Interviewer: The target is a DUF1059 domain-containing protein from Chloroflexota, or possibly one domain of it.

Its sequence is: MVRFARCNSLLSLALDASGKGCRYVAKGDDDDAVVKDMSEHLTSVHQVDPGIMKFNILASTRTHNS

The starting design, an 87-residue minibinder, is: SNEEENADLIAMLNSPAKRQAMIRRLKANIRRLKAHIRRLKAMGASARIRRQVRIYRAMVAKNKRILRLLQLFAKGRGSRDEVIAAF

Predicted starting complex, target first:
């Protein structure tokens, strides 16, 4: 089972290096892994405090079905 | 999105207890985001800070919209799909 969260669903105003909406997808086997992955992305790419975003990361996390 | 992809949200929407817990969490998160915006503004008004404030204000607006739609859904108004799309 793969859990995922899309940065653009979370931060619609956040941009990538080219000035376009961020297309990053955090993935993991469970919600803790997704939170860790997205938190590292938010900090390094968008300079956003991931601690205050934890609720929204979890709320945007979905299960990938093939 | 499909039903399998949104299974957790659908389960929450089908449970009065889980809906109320989500409402409480949304209210708490809005307070947390607003406090963070105040802290950022106290640090200065640089372009970087102004950009971050815009990002967090958009998150406040998103959380408020989710809260409004979820509260309406809990009263039998609106659709499940509207709530899911807001998340």
């Amino acid at each position: 089972m793969v859990r995922f969260a899309r940065c653009n669903s979370l931060l619609s105003l956040a941009l990538d290096a080219s000035g376009k909406g961020c297309r990053y997808v955090a993935k993991g086997d469970d919600d803790d892994a997704v939170v860790k992955d997205m938190s590292e992305h938010l900090t390094s790419v968008h300079q956003v405090d991931p601690g205050i975003m934890k609720f929204n990361i979890l709320a945007s996390t979905r299960t990938h079905n093939s | 999105s499909n039903e399998e992809e949104n299974a957790d949200l659908i389960a929450m929407l089908n449970s009065p207890a889980k809906r109320q817990a989500m409402i409480r969490r949304l209210k708490a998160n809005i307070r947390r985001l607003k406090a963070h915006i105040r802290r950022l503004k106290a640090m200065g008004a640089s372009a970087r800070i102004r950009r971050q404030v815009r990002i967090y204000r958009a998150m406040v607006a998103k959380n408020k919209r989710i809260l409004r739609l979820l509260q309406l859904f809990a009263k039998g108004r609106g659709s499940r799909d509207e709530v899911i799309a807001a998340f």

Where do they meet?

Designer: The binder's second and third helices cover a largely hydrophobic site that includes target Leu11, Leu13, Ile52, Met53 and Phe55. Its first helix lies by the more polar Arg3, Arg62 and Asn65 of the target. All structures and outcomes here are computed, and none has been confirmed by experiment.

Interviewer: How does binding shift, if at all, on changing binder Glu4 to Trp?

Designer: Predicted binding shifts sharply downward. Glu4, in the first helix, rests against target Asn65, and with tryptophan the binder can no longer be placed reliably. A bulky ring may be ill suited to this polar edge. The starting design remains the current lead.

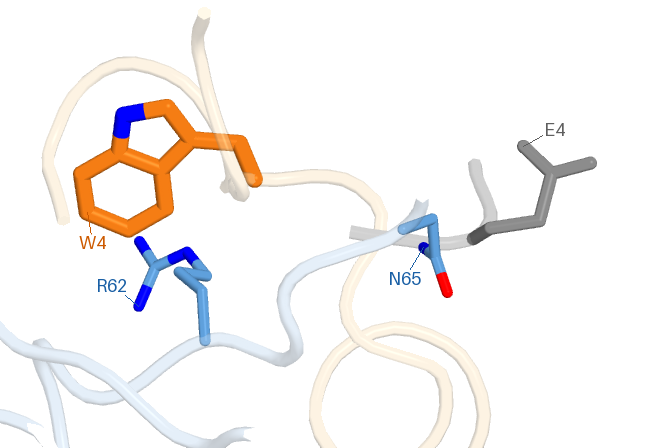
Binder Glu4 (gray) to Trp (orange), laid onto the earlier design's pose, with target Arg62 and Asn65 in blue. The close-ups each come from a single predicted structure, whose polar contacts are dashed; the description keeps to bonds found in a majority of the models.

Interviewer: Does binder Met59 to Phe give the target a stronger partner?

Designer: No, a weaker one is predicted, so methionine stays. From the third helix, it touches target Leu10, Leu11, Met53 and Asn56. Phenylalanine keeps all but Asn56, so the trouble may be fitting a rigid ring where a flexible chain lies.

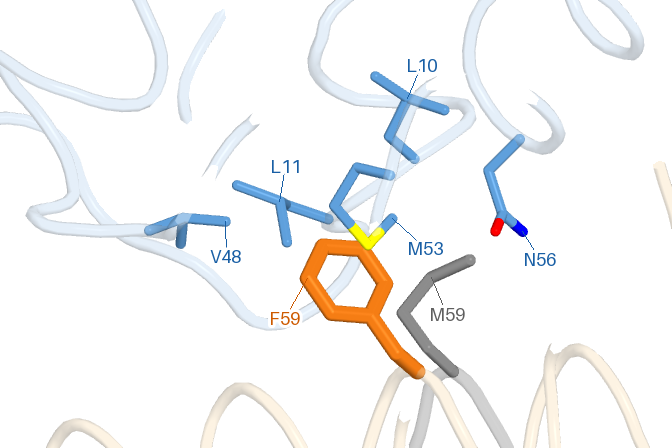
Binder Met59 to Phe, among target Leu10, Leu11, Met53 and Asn56.

Interviewer: Does binder Gln52 to Asn undermine what the current lead does well?

Designer: No, it is predicted to build on it, and this design becomes the current lead. Both amides hydrogen-bond from the third helix to the backbone of target Gln47, though asparagine gives up glutamine's packing against that residue. The shorter chain may make the same bond with less crowding or less loss of freedom.

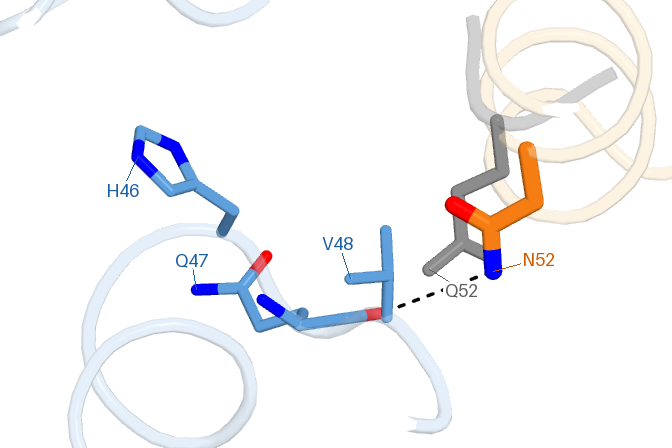
Binder Gln52 to Asn, beside target His46, Gln47 and Val48.

Interviewer: Is binder Arg25 to Tyr a neutral change?

Designer: No, it is predicted to be highly detrimental, and it is dropped. Arginine and tyrosine both lie against target Phe55 from the second helix, so the contacts don't explain the loss. Positive charge or flexibility may matter beside that ring.

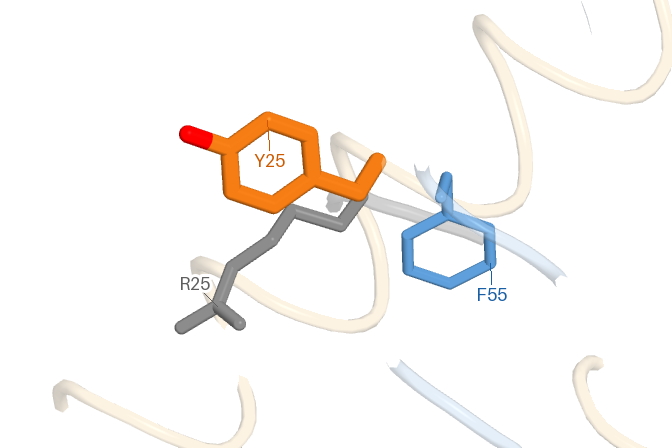
Binder Arg25 to Tyr, next to target Phe55.

Interviewer: What would you expect from binder Ile55 to Leu?

Designer: Expect stronger binding, probably, and this design takes over as the current lead. Isoleucine, in the third helix, contacts target Leu11 and Val48, whereas leucine meets Leu13 and Ala14. The two are equal in size, so moving the branch farther from the backbone seems to suit this hydrophobic loop. Leucine also tends to favor helices.

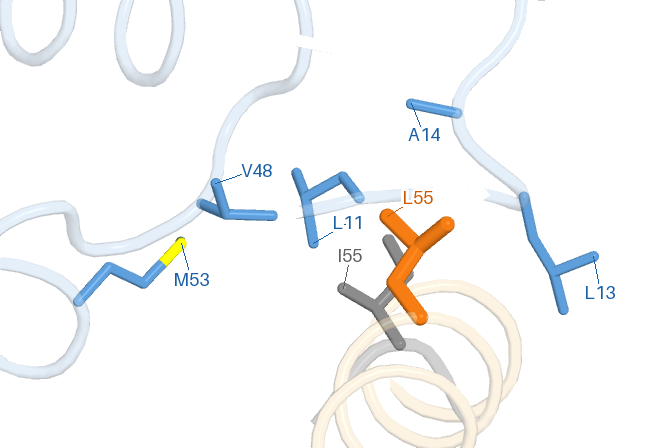
Binder Ile55 to Leu, with target Leu11, Leu13, Ala14 and Val48.

Interviewer: Does binding shift with binder Met59 to Trp?

Designer: It shifts far downward in the prediction, and the change is set aside. Methionine nestles among target Leu10, Leu11, Met53 and Asn56, while tryptophan leaves the arrangement of the complex uncertain. Taken with phenylalanine, this suggests that the larger the ring, the worse the fit.

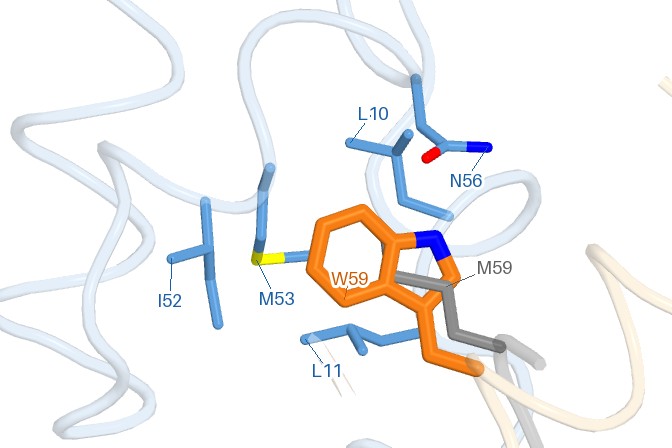
Binder Met59 to Trp, among target Leu10, Leu11, Met53 and Asn56.

Interviewer: Would binder Leu9 to Ala make a stronger partner than the current lead?

Designer: No, it is modelled as a weaker one and isn't kept. Leucine reaches from the first helix to target Arg62, while alanine makes no lasting contact. A methyl group is probably too short to span the gap.

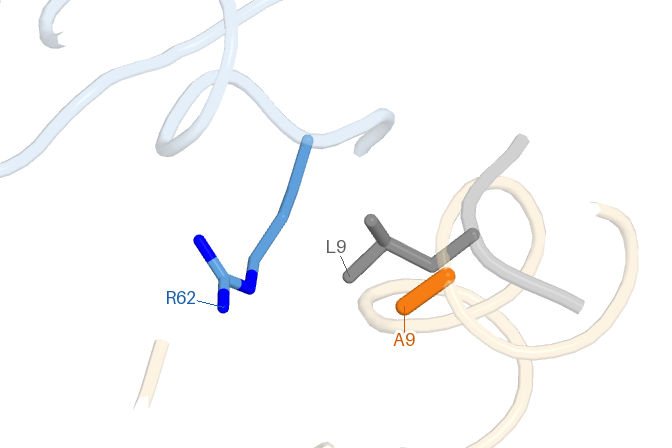
Binder Leu9 to Ala, opposite target Arg62.

Interviewer: Does binder Leu9 to Lys undermine the current lead?

Designer: No, it improves predicted binding and is carried forward. In place of leucine's contact with target Arg62, lysine hydrogen-bonds to the backbone of target Ala59 and Thr61. Its long chain apparently delivers an amino group to carbonyl oxygens, which neither leucine nor alanine can do.

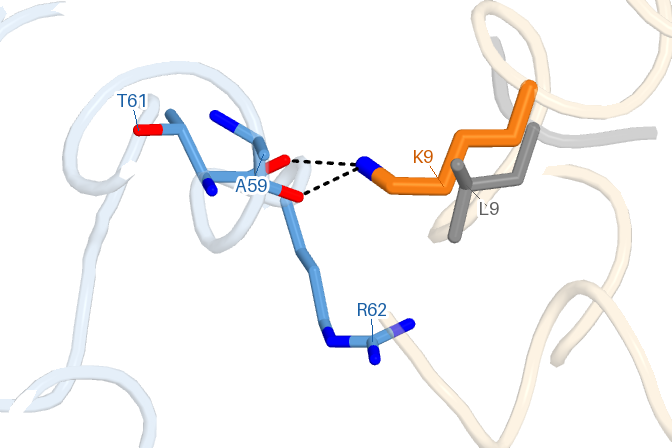
Binder Leu9 to Lys, with target Ala59, Thr61 and Arg62.

Interviewer: Is binder Leu26 to Arg neutral for binding?

Designer: No, the computed effect is detrimental, so leucine stays. Either residue touches target Phe55 from the second helix. Binder Glu4 gains a hydrogen bond to target Asn65, but binder Arg32 and Phe87 lose touch with target Ile52 and Ala59, respectively. A charge in this hydrophobic spot may unsettle the wider interface.

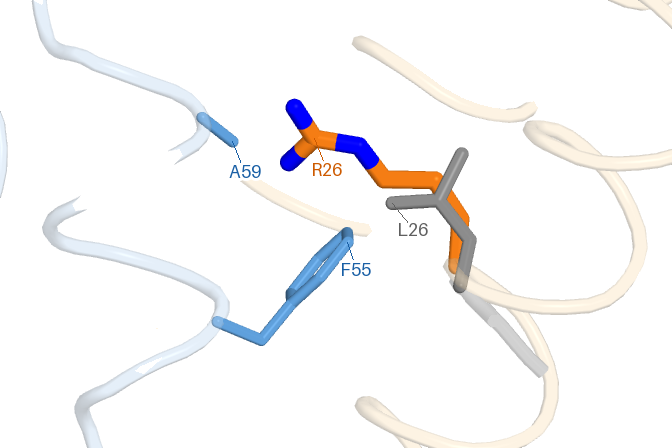
Binder Leu26 to Arg, near target Phe55 and Ala59.

Interviewer: What should we expect from binder Arg51 to Tyr?

Designer: Expect weaker binding, so the current lead stands. Arginine, in the third helix, hydrogen-bonds to the backbone of target His46. Tyrosine bonds to the backbone of target Leu15 instead, and binder Leu55 picks up target Leu11. The ring may favor a less comfortable seating against that loop, although the contacts alone don't show why.

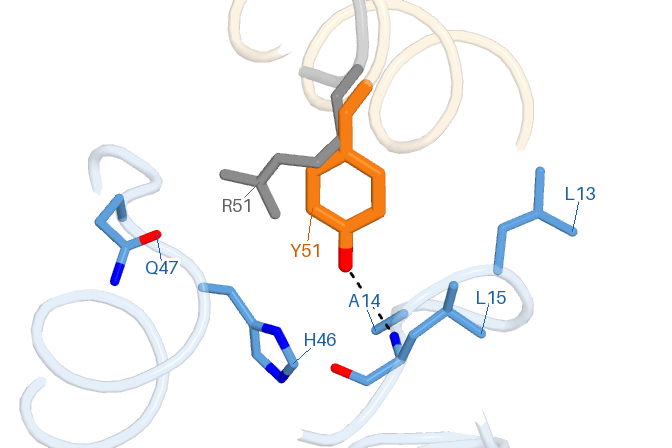
Binder Arg51 to Tyr, with target Leu13, Leu15, His46 and Gln47.

Interviewer: Which way, if any, does binder Leu55 to Arg shift binding?

Designer: Steeply downward, by the prediction, and leucine is retained. It sits against target Leu13 and Ala14, whereas the arginine design has no dependable placement. The likely cost is pushing a long, charged side chain into a nonpolar patch.

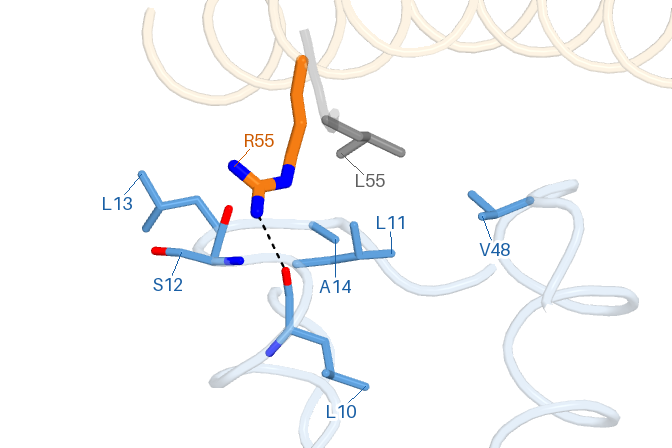
Binder Leu55 to Arg, beside target Leu10 through Ala14 and Val48.

Interviewer: Does the target get a stronger partner from binder Asn63 to Leu?

Designer: No, an equivalent one is predicted, so asparagine stays. This third-helix position trades a hydrogen bond to target Asn56 for packing against Phe55 and Asn56. Binder Asn29 also loses its bond to Asn56, binder Arg32 leaves target Ile52, and binder Leu55 swaps target Ala14 for Leu11. The gains and losses may cancel.

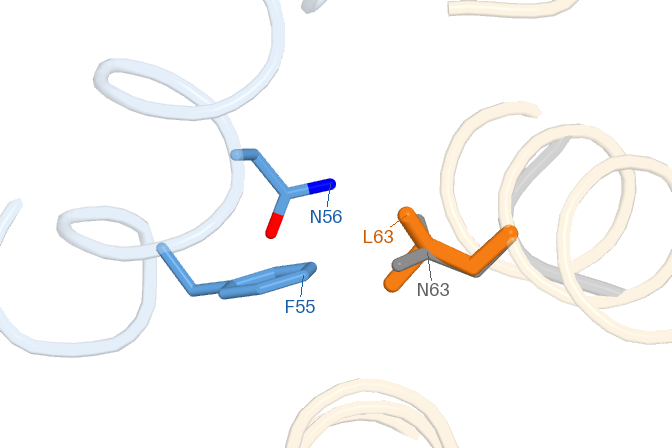
Binder Asn63 to Leu, next to target Phe55 and Asn56.

Interviewer: Does binder Arg32 to His undermine the interface?

Designer: No, it keeps pace in the prediction, without replacing the current lead. Arginine leans on target Ile52 from the second helix, and histidine has no consistent contact. That bit of packing therefore seems to contribute little.

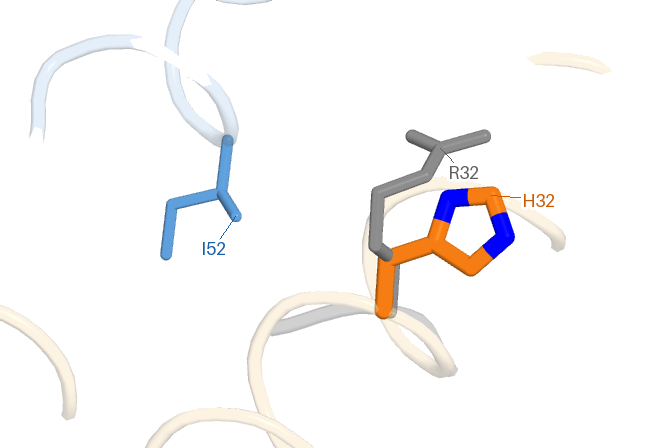
Binder Arg32 to His, near target Ile52.

Interviewer: Is binder Met59 to Val a neutral change?

Designer: No, it is predicted to be beneficial, and this design becomes the current lead. Valine keeps target Met53 and gives up Leu10, Leu11 and Asn56, while binder Tyr56 gains contact with target Val48. A compact side chain may let the third helix settle more snugly, which fits the poor showing of both aromatic replacements.

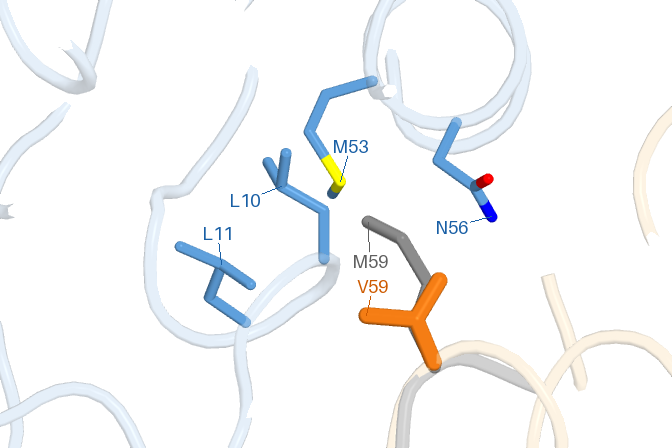
Binder Met59 to Val, among target Leu10, Leu11, Met53 and Asn56.

Interviewer: What would you expect of binder Arg54 to Leu?

Designer: Expect roughly unchanged binding, so arginine remains. Both side chains only graze target Leu13 from the third helix. The position is probably too peripheral for added hydrophobicity to pay.

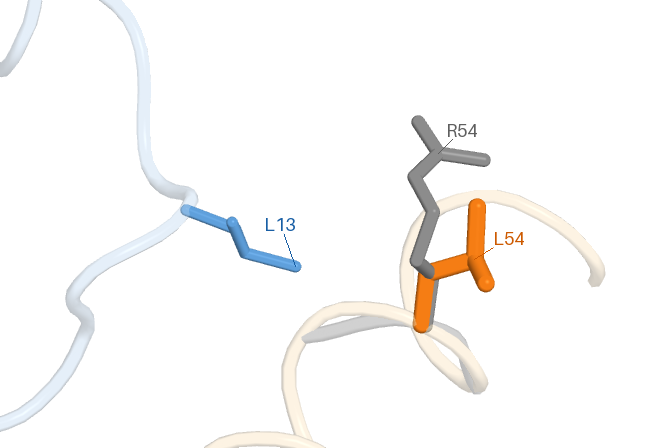
Binder Arg54 to Leu, beside target Leu13.

Interviewer: How does binding shift with binder Arg51 to Leu?

Designer: Predicted binding hardly shifts, and the change isn't adopted. Leucine loses arginine's hydrogen bonds to target Gln47 and the His46 backbone, but binder Arg48 now lies against Gln47 and bonds to it. That neighbor may compensate. It also suggests that tyrosine's setback here involves more than losing the His46 bond.

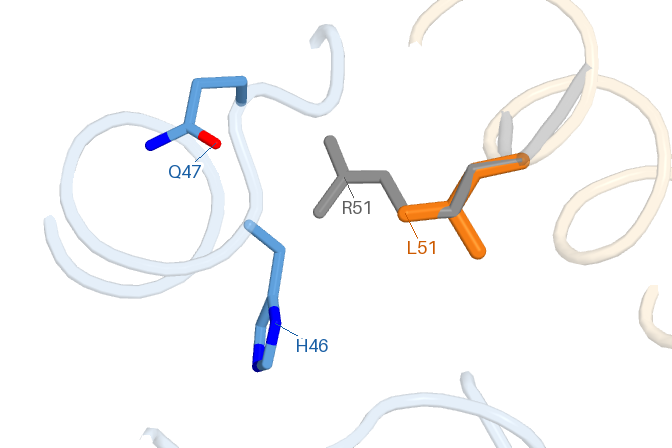
Binder Arg51 to Leu, with target His46 and Gln47.

Interviewer: Does binder Arg25 to Lys offer a stronger partner?

Designer: No, it is modelled as an equivalent one, and arginine stays. Lysine preserves the contact with target Phe55. Since tyrosine does too and fares far worse, a flexible, positively charged chain looks like the useful feature, perhaps because cations interact well with aromatic rings.

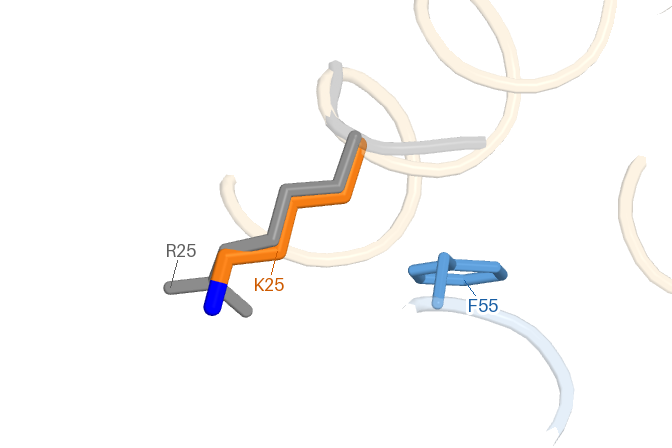
Binder Arg25 to Lys, next to target Phe55.

Interviewer: Does binder Tyr56 to Ile undermine what the current lead does well?

Designer: No, it is predicted to keep pace, though it isn't carried forward. Tyrosine, in the third helix, presses against target Val48, Ile52 and Met53 and hydrogen-bonds to the Asp49 backbone. Isoleucine only brushes those hydrophobic residues, and binder Arg51 loses its bond to target His46. A new contact between binder His36 and target Asp49 may offset some of that.

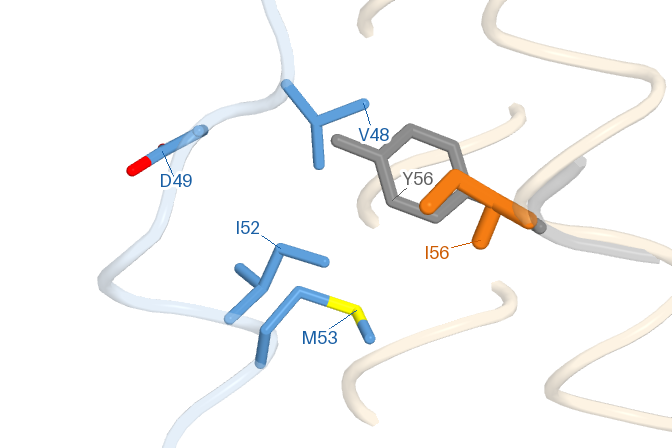
Binder Tyr56 to Ile, with target Val48, Asp49, Ile52 and Met53.

Interviewer: Is binder Tyr56 to Val neutral?

Designer: Yes, about neutral in the prediction, so tyrosine stays. Valine retains only the contact with target Ile52. The contacts don't explain why losing the rest costs so little, but neither smaller replacement suggests that the ring is essential.

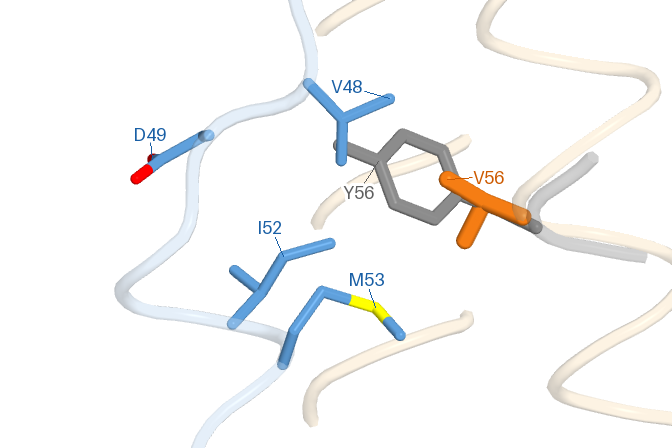
Binder Tyr56 to Val, with target Val48, Asp49, Ile52 and Met53.

Interviewer: Which design ranks best overall?

Designer: The one combining binder Gln52 to Asn, Ile55 to Leu, Leu9 to Lys and Met59 to Val. Its predicted binding is far better than the starting design's, and its interface is modelled with confidence.

Its sequence is: SNEEENADKIAMLNSPAKRQAMIRRLKANIRRLKAHIRRLKAMGASARIRRNVRLYRAVVAKNKRILRLLQLFAKGRGSRDEVIAAF

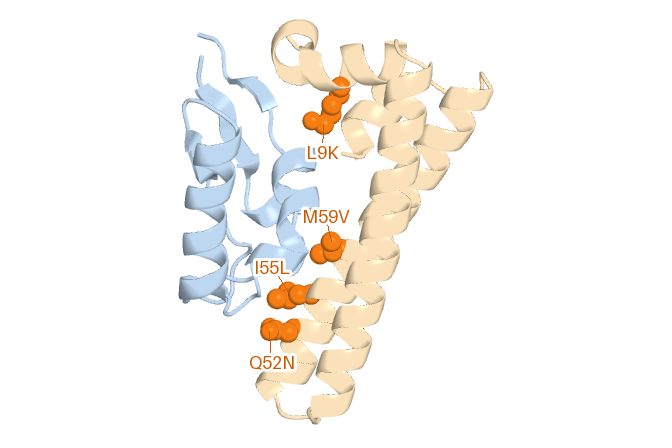
The whole final complex, with the target pale blue, the binder pale orange and side chains that differ from the start as orange spheres.

Interviewer: What does this target want from a binder?

Designer: The predictions favor modest aliphatic side chains on the binder's third helix, with Leu55 against target Leu13 and Ala14, and Val59 against target Met53. They also favor hydrogen bonds to the target backbone from side chains of suitable length: a short Asn52 for target Gln47, and a long Lys9 for target Ala59 and Thr61. Around target Phe55, they prefer leucine at binder position 26 and arginine or lysine at 25.

Binder positions 32, 54, 56 and 63 tolerate the replacements tried, and 51 accepts leucine. The predictions disfavor aromatic rings at 59, tryptophan at 4, tyrosine at 25 or 51, alanine at 9, and arginine at the hydrophobic positions 26 and 55.